The target was an ATP-binding cassette domain-containing protein from Enterobacterales.

Target sequence: LGMVFQNFNLFPHMTVLANCTFALKLALRMAGAQAEAVARDYLQKVNVLDQAEKYPGELSGGQQQRVAIARALCLQ

Starting binder sequence: SRLSSEIEYLADLLVDYADELAPSEFKMWVDSFIENSPKNLSKKEHKELKKALSNFLKKNQKEVFKLLAQFRKGELSREETKEALVALVKANQ

Folding the sequences together gives this model.
């Protein structure tokens, strides 16, 4: 379901953080402040929190993969 | 109703992401919303939601992004924008 956002594709016009918060709100109906806190926590766990305000096109392929992993982990 | 609550939630999300949602991503965004509808909707409610949102996507993209632009400019409040978006979705029921 939420884990299969088209084979790890991130929304290219949404920031790293927004890609994660959108998934949390969408799949879990999470409140915005909570979604942001959870998203930042998981982005920290995969060592890409410093990229939170960037867009996917600004990231290496490995960084994009870590963001997609964080998004999937948020939904567990 | 659960269907009405989902329509209101969609409108809230559109406003929440008004600064970030590009028109080119609108279809994928709405499709993701449909795919992640809550499991407590009945089959009938899910079918009605999917139909309404498919029509909304097809017919109202220009109006949606006009409303979101007005919200970003401060011409509409959050609640005014949400109410207008809900009305657009409900017109497709």
């Amino acid at each position: 379901l939420g884990m299969v956002f088209q084979n790890f594709n991130l929304f290219p016009h949404m920031t790293v953080l927004a890609n994660c918060t959108f998934a949390l709100k969408l799949a879990l109906r999470m409140a915005g402040a909570q979604a942001e806190a959870v998203a930042r926590d998981y982005l920290q766990k995969v060592n890409v929190l410093d990229q939170a305000e960037k867009y996917p096109g600004e990231l290496s392929g490995g960084q994009q993969q870590r963001v997609a992993i964080a998004r999937a982990l948020c939904l567990q | 109703s659960r269907l009405s609550s989902e329509i209101e939630y969609l409108a809230d999300l559109l406003v929440d992401y008004a600064d970030e949602l590009a028109p080119s991503e609108f279809k994928m965004w709405v499709d993701s919303f449909i795919e992640n509808s809550p499991k407590n909707l009945s089959k009938k409610e899910h079918k009605e939601l999917k139909k309404a949102l498919s029509n909304f996507l097809k017919k109202n993209q220009k109006e949606v992004f006009k409303l979101l632009a007005q919200f970003r400019k401060g011409e509409l409040s959050r609640e005014e924008t949400k109410e207008a978006l809900v009305a657009l979705v409900k017109a497709n029921q």

Every structure and binding effect described here was inferred by computation, and none was observed in an experiment.

## Design 1

N36→A in the binder, compared with the starting design, produced tighter predicted binding. This asparagine, in the second helix, had rested against the target's L26 and made a backbone hydrogen bond to its R29. Alanine gave up the bond but kept L26. A small nonpolar group may be the better neighbor for a leucine, and alanine also favors helices. This design became the current lead.

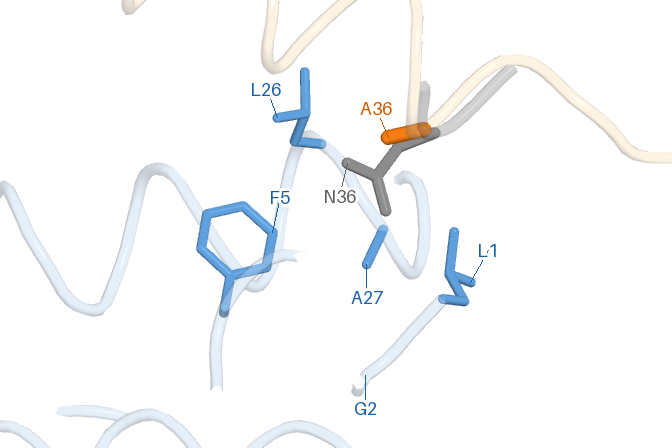
N36→A near the target's L26 and A27, with the old side chain in gray, the new one in orange and target residues in blue. These views use one predicted model apiece and draw its polar contacts as dashes; the text goes by what most predictions agree on, which may be fewer bonds.

## Design 2

Swapped into the current lead, E25→L/W29→I/A36→I impaired modelled binding. All three sat in helix 2. The glutamate had lain against the target's F11, P12 and H13, hydrogen bonding to the backbone of H13; leucine, unable to make that bond, touched M14 and F22 instead. I29 kept the target's F22 but lost F11, and I36 traded L26 for L1. Any of these shifts could have contributed.

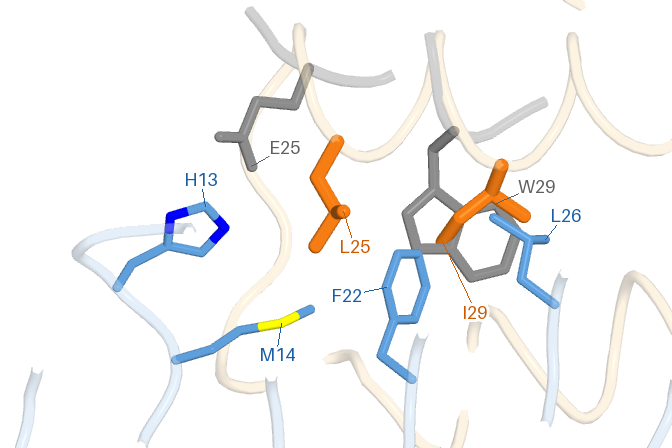
E25→L and W29→I by the target's H13, M14 and F22, with the old binder laid onto the new pose.

## Design 3

For predicted binding, L13→V/S24→R/A36→G was very harmful. In helix 1, valine left the target's K25 for F22 and L26. Arginine at 24 found no stable partner. Glycine at 36 recovered the backbone bond to the target's R29 but lost L26, and the binder's E25 slipped off P12 and H13. The interface seemed to have rearranged, though no single mutation could be blamed.

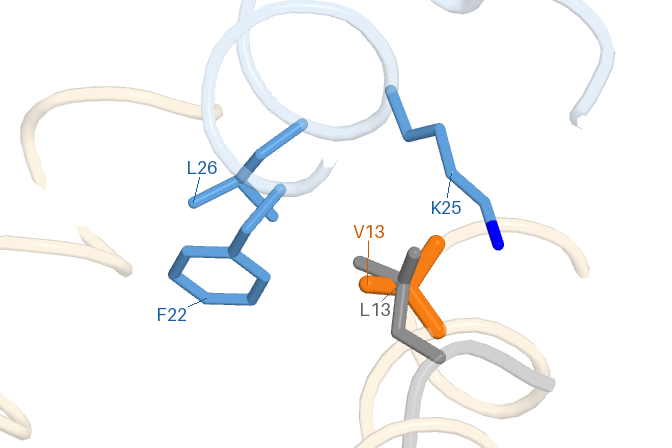
L13→V beside the target's F22, K25 and L26.

## Design 4

Modelling E20→I/S32→Q/P38→Q suggested poorer binding. E20, in the loop after helix 1, had touched the target's A18 and hydrogen bonded to the backbone of T15; isoleucine replaced both with a contact to M14. The longer Q32 reached the target's F11 and bonded to R71, but left F22. Position 38 stayed off the interface. Evidently, the new contacts did not make up for what the combination had cost.

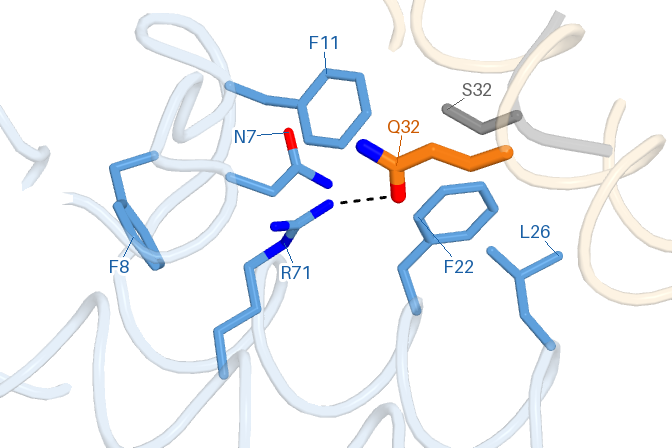
S32→Q with the target's F11, F22 and R71.

## Design 5

With D16→E, computed binding was likely equal to that of the current lead. Both acids formed a salt bridge from helix 1 to the target's K25, and the longer glutamate also leaned against that lysine. The charge probably mattered more than the reach, so the current lead kept its aspartate.

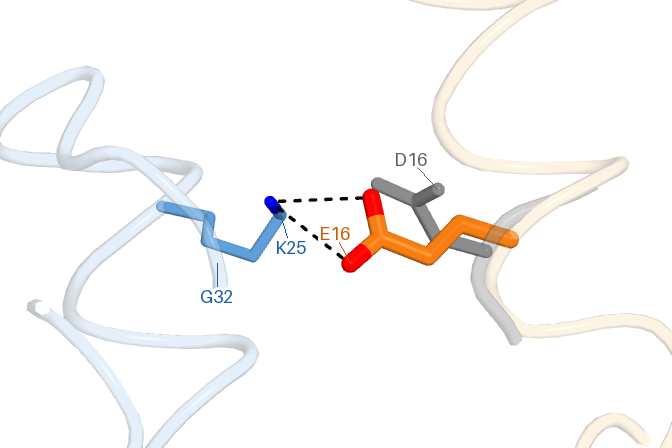
D16→E next to the target's K25.

## Design 6

A22→Y, compared with the current lead, produced looser predicted binding. This loop residue touched the target's H13 whether it was alanine or tyrosine, so the ring gained no new partner. Meanwhile, the binder's nearby E20 lost the target's A18, hinting that the extra bulk had nudged the loop.

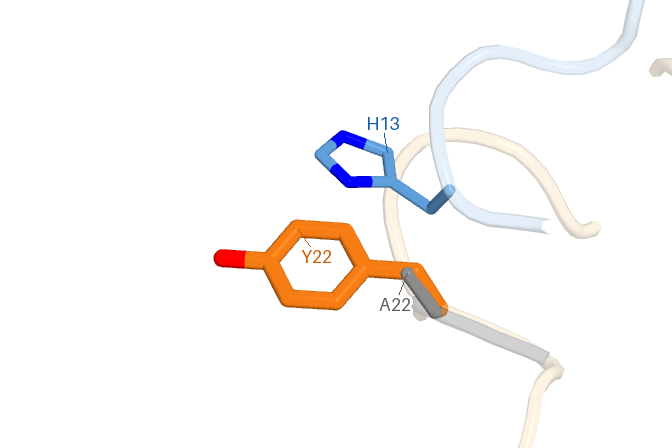
A22→Y beside the target's H13.

## Design 7

Introducing L13→K/S32→T/F33→P severely impaired predicted binding. The original residues had covered the target's K25, F22 and L26, respectively, but the variant could not be placed reliably, so its contacts were unknown. Chemistry offered two suspects: a lysine facing another lysine, and a proline within helix 2, where it would interrupt the backbone hydrogen bonds.

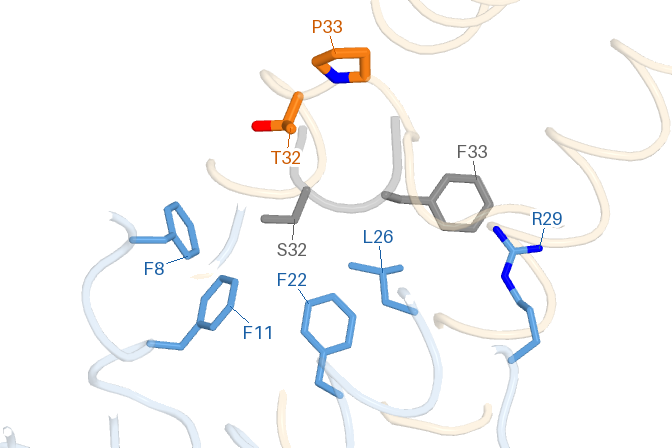
S32→T and F33→P near the target's F22 and L26, with the variant laid onto the earlier design's pose.

## Design 8

Y17→L was very harmful to modelled binding. From helix 1, the tyrosine had nestled among the target's M14, A18, F22 and K25 while hydrogen bonding to T21 and the backbone of T21 and F22. Leucine had neither the broad ring nor the hydroxyl, and no dependable binding arrangement emerged. Because this mutation came alone, it marked Y17 as a likely anchor.

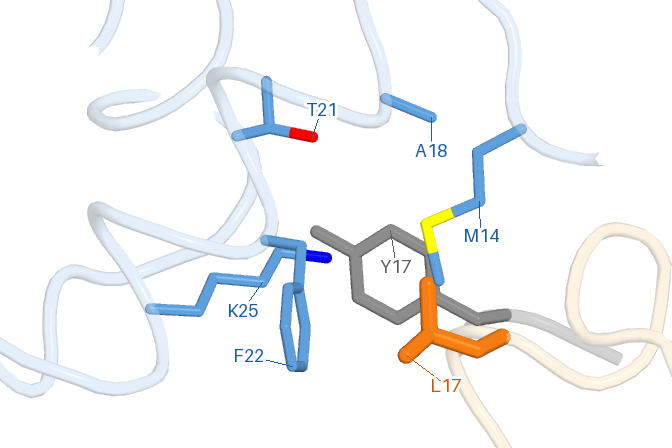
Y17→L amid the target's M14, A18, T21, F22 and K25.

## Design 9

Calculations on Y17→W/A22→L/P38→R suggested much poorer binding. Tryptophan still met the target's M14, A18 and F22, but lost K25 and the tyrosine's hydrogen bonds. L22 stayed on the target's H13, while R38 had no lasting contact. A large ring alone seemed insufficient at 17, although added bulk at 22 had already proved unfavorable and may have shared the blame.

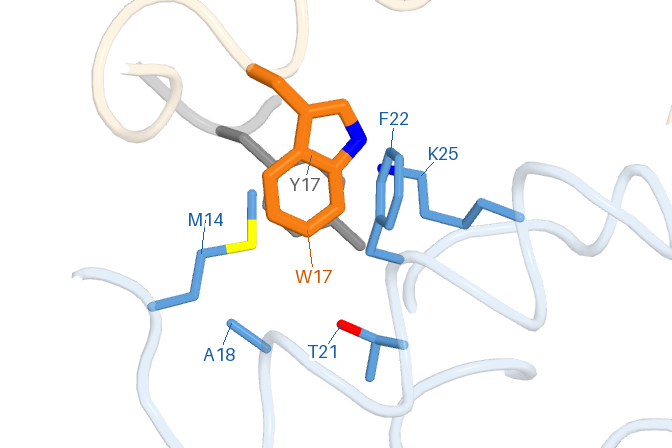
Y17→W among the target's M14, A18, T21, F22 and K25.

## Design 10

Predicted binding for M28→Y was likely worse than that of the current lead. Both side chains reached from helix 2 to the target's F11. Elsewhere, the binder's F33 picked up the target's R29, and its E20 lost A18. These contacts did not clearly explain the result; perhaps flexible methionine fitted against F11 more easily than a rigid ring.

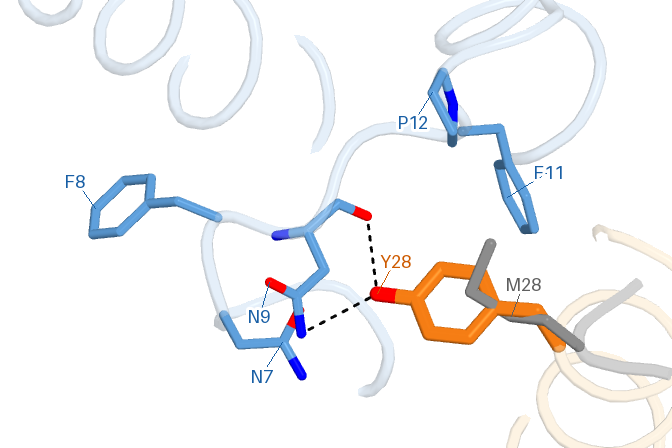
M28→Y near the target's N9, F11 and P12.

## Design 11

E20→Q/W29→F/L68→R produced tighter predicted binding than the current lead. Glutamine preserved the hydrogen bond to the target's T15 backbone while exchanging A18 for M14. Phenylalanine kept the tryptophan's partners, F11 and F22, and also touched M14. Position 68, in helix 3, remained out of contact. Better coverage of this hydrophobic patch was a plausible reason, but the credit could not be divided. All three mutations were carried forward.

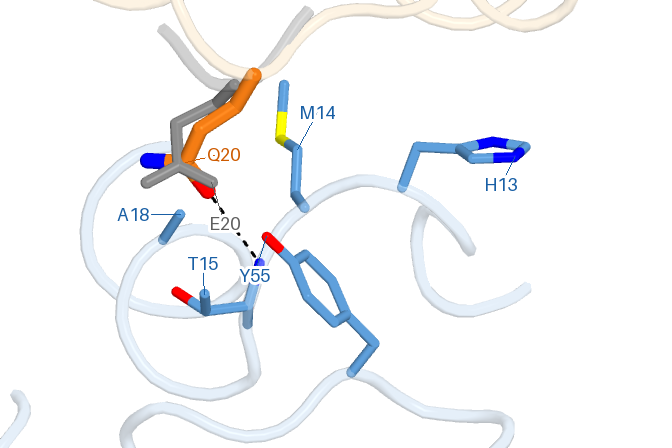
E20→Q beside the target's M14, T15 and A18.

## Design 12

Swapped into the new lead, L57→A did not appreciably alter computed binding. Neither residue engaged the target from this position in helix 3, which probably explained the indifference. The leucine was retained.

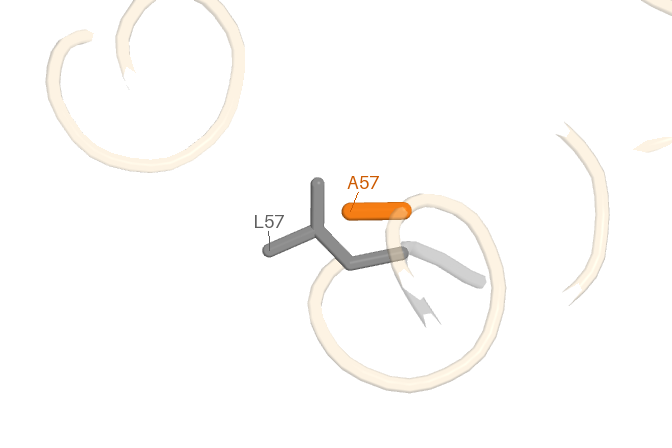
L57→A, with no target residue close enough to be drawn.

## Design 13

For predicted binding, Y9→I was highly damaging. This helix 1 tyrosine had lain against the target's K25 and R29 and hydrogen bonded to the backbone of K25. An aromatic face suits the long stems of such basic residues, and the hydroxyl can reach a backbone carbonyl. Isoleucine offered neither, and the model found no convincing way to seat the binder. Y9 appeared to be another anchor.

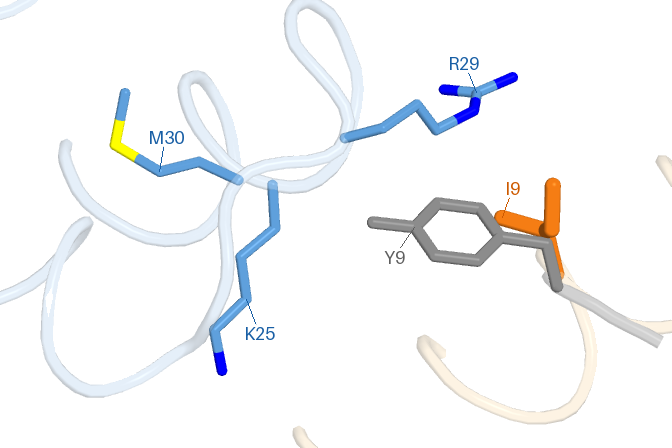
Y9→I next to the target's K25, R29 and M30.

## Design 14

Modelling D16→E/F29→E/A36→D suggested far poorer binding. The variant's placement was too uncertain to read contacts from. D16→E alone had been neutral in an earlier lead, which pointed toward the other two mutations. F29 had faced the target's F11, M14 and F22, and A36 its L26, so both put a negative charge against a greasy surface, where shedding water is costly.

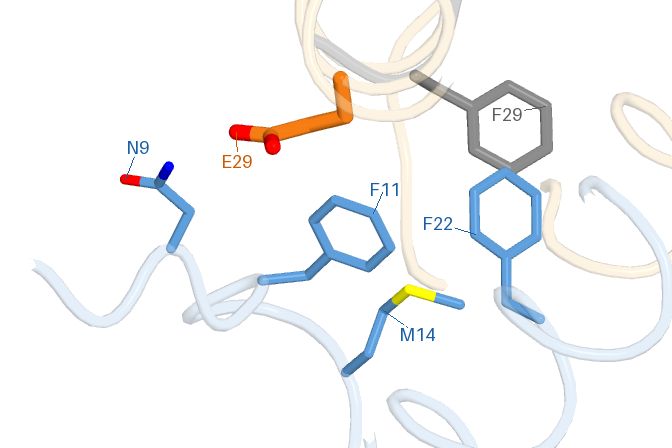
F29→E facing the target's F11, M14 and F22.

## Design 15

With L10→F/Y17→F/E25→D, expected binding fell far below that of the current lead. Position 10 made no stable contact either way. F17 kept the target's M14, F22 and K25, but lost A18 and, lacking a hydroxyl, the hydrogen bonds. The shorter D25 still touched F11 and bonded to H13, but no longer to its backbone, and lost the packing against P12 and H13. Two conservative substitutions had thus thinned the interface, though their separate costs were unknown.

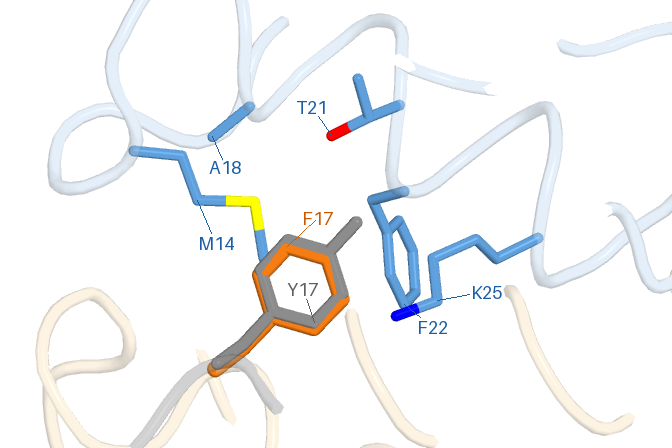
Y17→F with the target's M14, A18, T21, F22 and K25.

## Design 16

F33→Y, compared with the current lead, gave looser predicted binding. Either ring rested on the target's L26, and the binder's K39 even gained a hydrogen bond to the backbone of A27. The contacts did not account for the decline, although the added hydroxyl had no evident partner and may have been unwelcome beside a leucine.

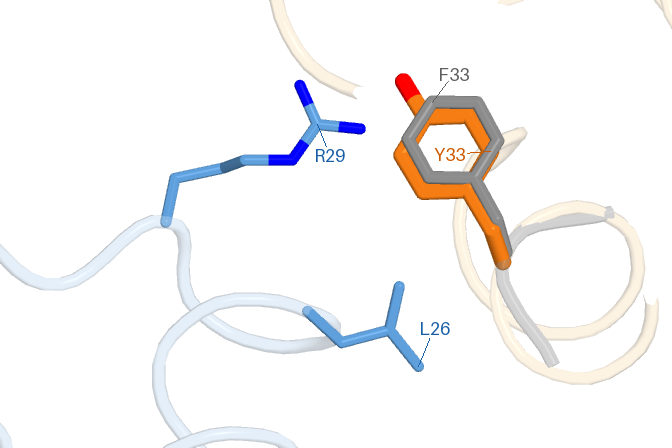
F33→Y beside the target's L26 and R29.

## Design 17

Introducing Q20→L/E25→M/F29→V sharply impaired modelled binding. L20 gained the target's F22 but lost the bond to T15. M25 kept F11 and P12 but let go of H13, and the smaller V29 lost M14. The binder's A22, S32 and A36 also parted from their partners, while its L13 and F33 found new ones. Giving up backbone hydrogen bonds for more hydrophobic surface seemed a poor trade, though the lost ring could also have mattered.

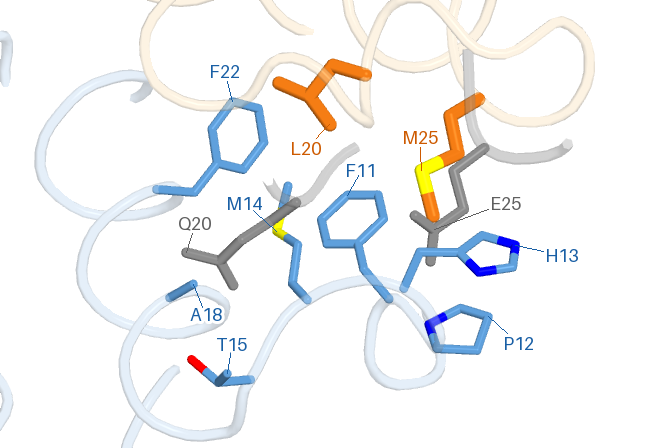
E25→M and Q20→L by the target's F11, P12, H13, M14 and T15.

## Design 18

P38→A was beneficial for predicted binding. The proline, in helix 2, had only grazed the target's R29, and alanine made no sustained contact, so the benefit was probably indirect. Removing proline may have relaxed the helix, and the binder's neighboring K39 now bonded to the target's A27 backbone. That bond had also appeared with F33→Y, however, so it was no guarantee of improvement. This design became the current lead.

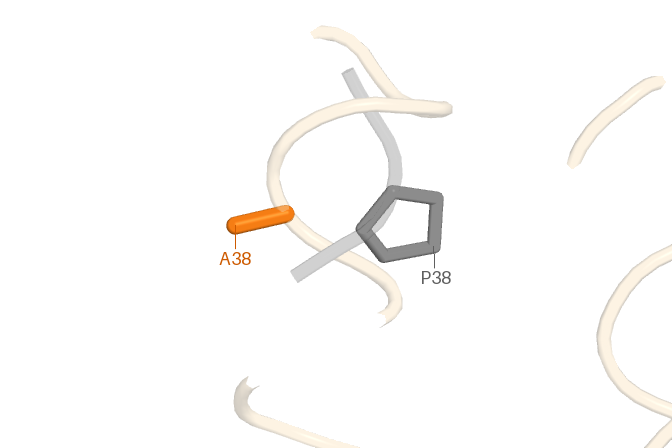
P38→A, with the old binder laid onto the new pose and no target residue close enough to be drawn.

## Design 19

Calculations on Y17→E/F29→L/N40→L suggested much poorer binding. E17 touched the target's F22 and formed a salt bridge with K25, but the binder's D16 lost its own bridge to that lysine. The tyrosine's hydrogen bonds and its contacts with M14 and A18 vanished too. L29 lost the target's F11, and Q20 its bond to T15, while L40 settled against the target's R29. A relocated salt bridge seemed little compensation for those losses, and the current lead stood.

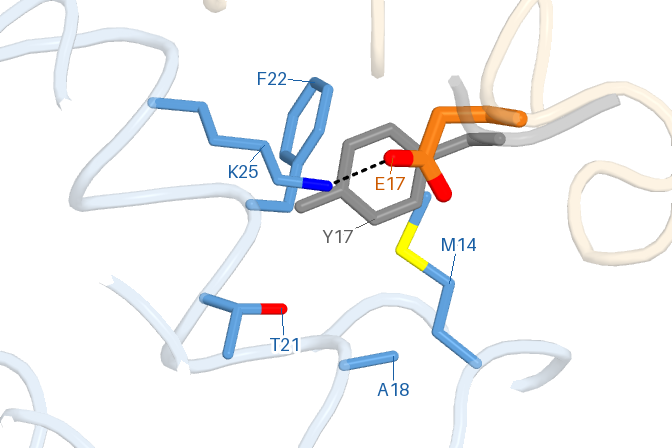
Y17→E among the target's M14, A18, T21, F22 and K25.

## What the predictions favored

The best design overall was design 18, carrying E20→Q/W29→F/N36→A/P38→A/L68→R. It had a confidently modelled interface and was predicted to bind far better than the starting design.

Final binder sequence: SRLSSEIEYLADLLVDYADQLAPSEFKMFVDSFIEASAKNLSKKEHKELKKALSNFLKKNQKEVFKLRAQFRKGELSREETKEALVALVKANQ

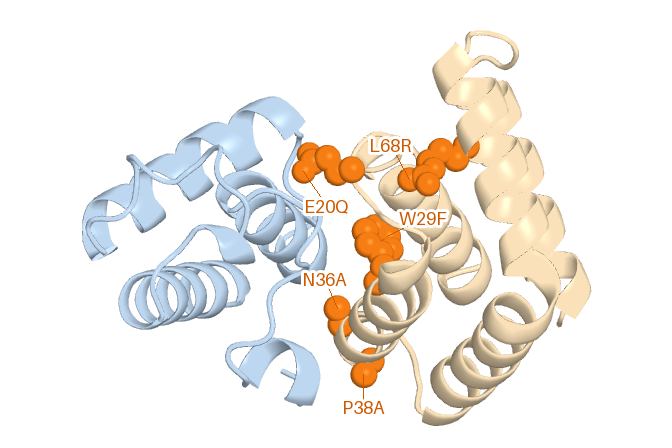
The whole final complex, with the target in pale blue, the binder in pale orange and the side chains that differ from the start as orange spheres.

On helix 1, the predictions favored two tyrosines that combined packing with hydrogen bonding: Y9 against the target's K25 and R29, and Y17 among its M14, A18, T21, F22 and K25. Replacing either alone with an aliphatic residue was very costly. Around them, L13 and an acid of either length at 16 met the target's K25, while E6 paired with its R29.

In the loop and early helix 2, they favored polar side chains able to reach the target's backbone, with Q20 bonding to T15 and E25 to H13, and a small alanine at 22. The target's hydrophobic F11, F22 and L26 were best served by methionine at 28, phenylalanines at 29 and 33, and small residues at 32 and 36. Alanine was preferred to proline at 38.

The predictions argued against extra bulk at 22, tyrosine at 28 or 33 and, on the less certain evidence of combined mutations, charges facing the hydrophobic patch, proline at 33, or nonpolar replacements at 20 and 25.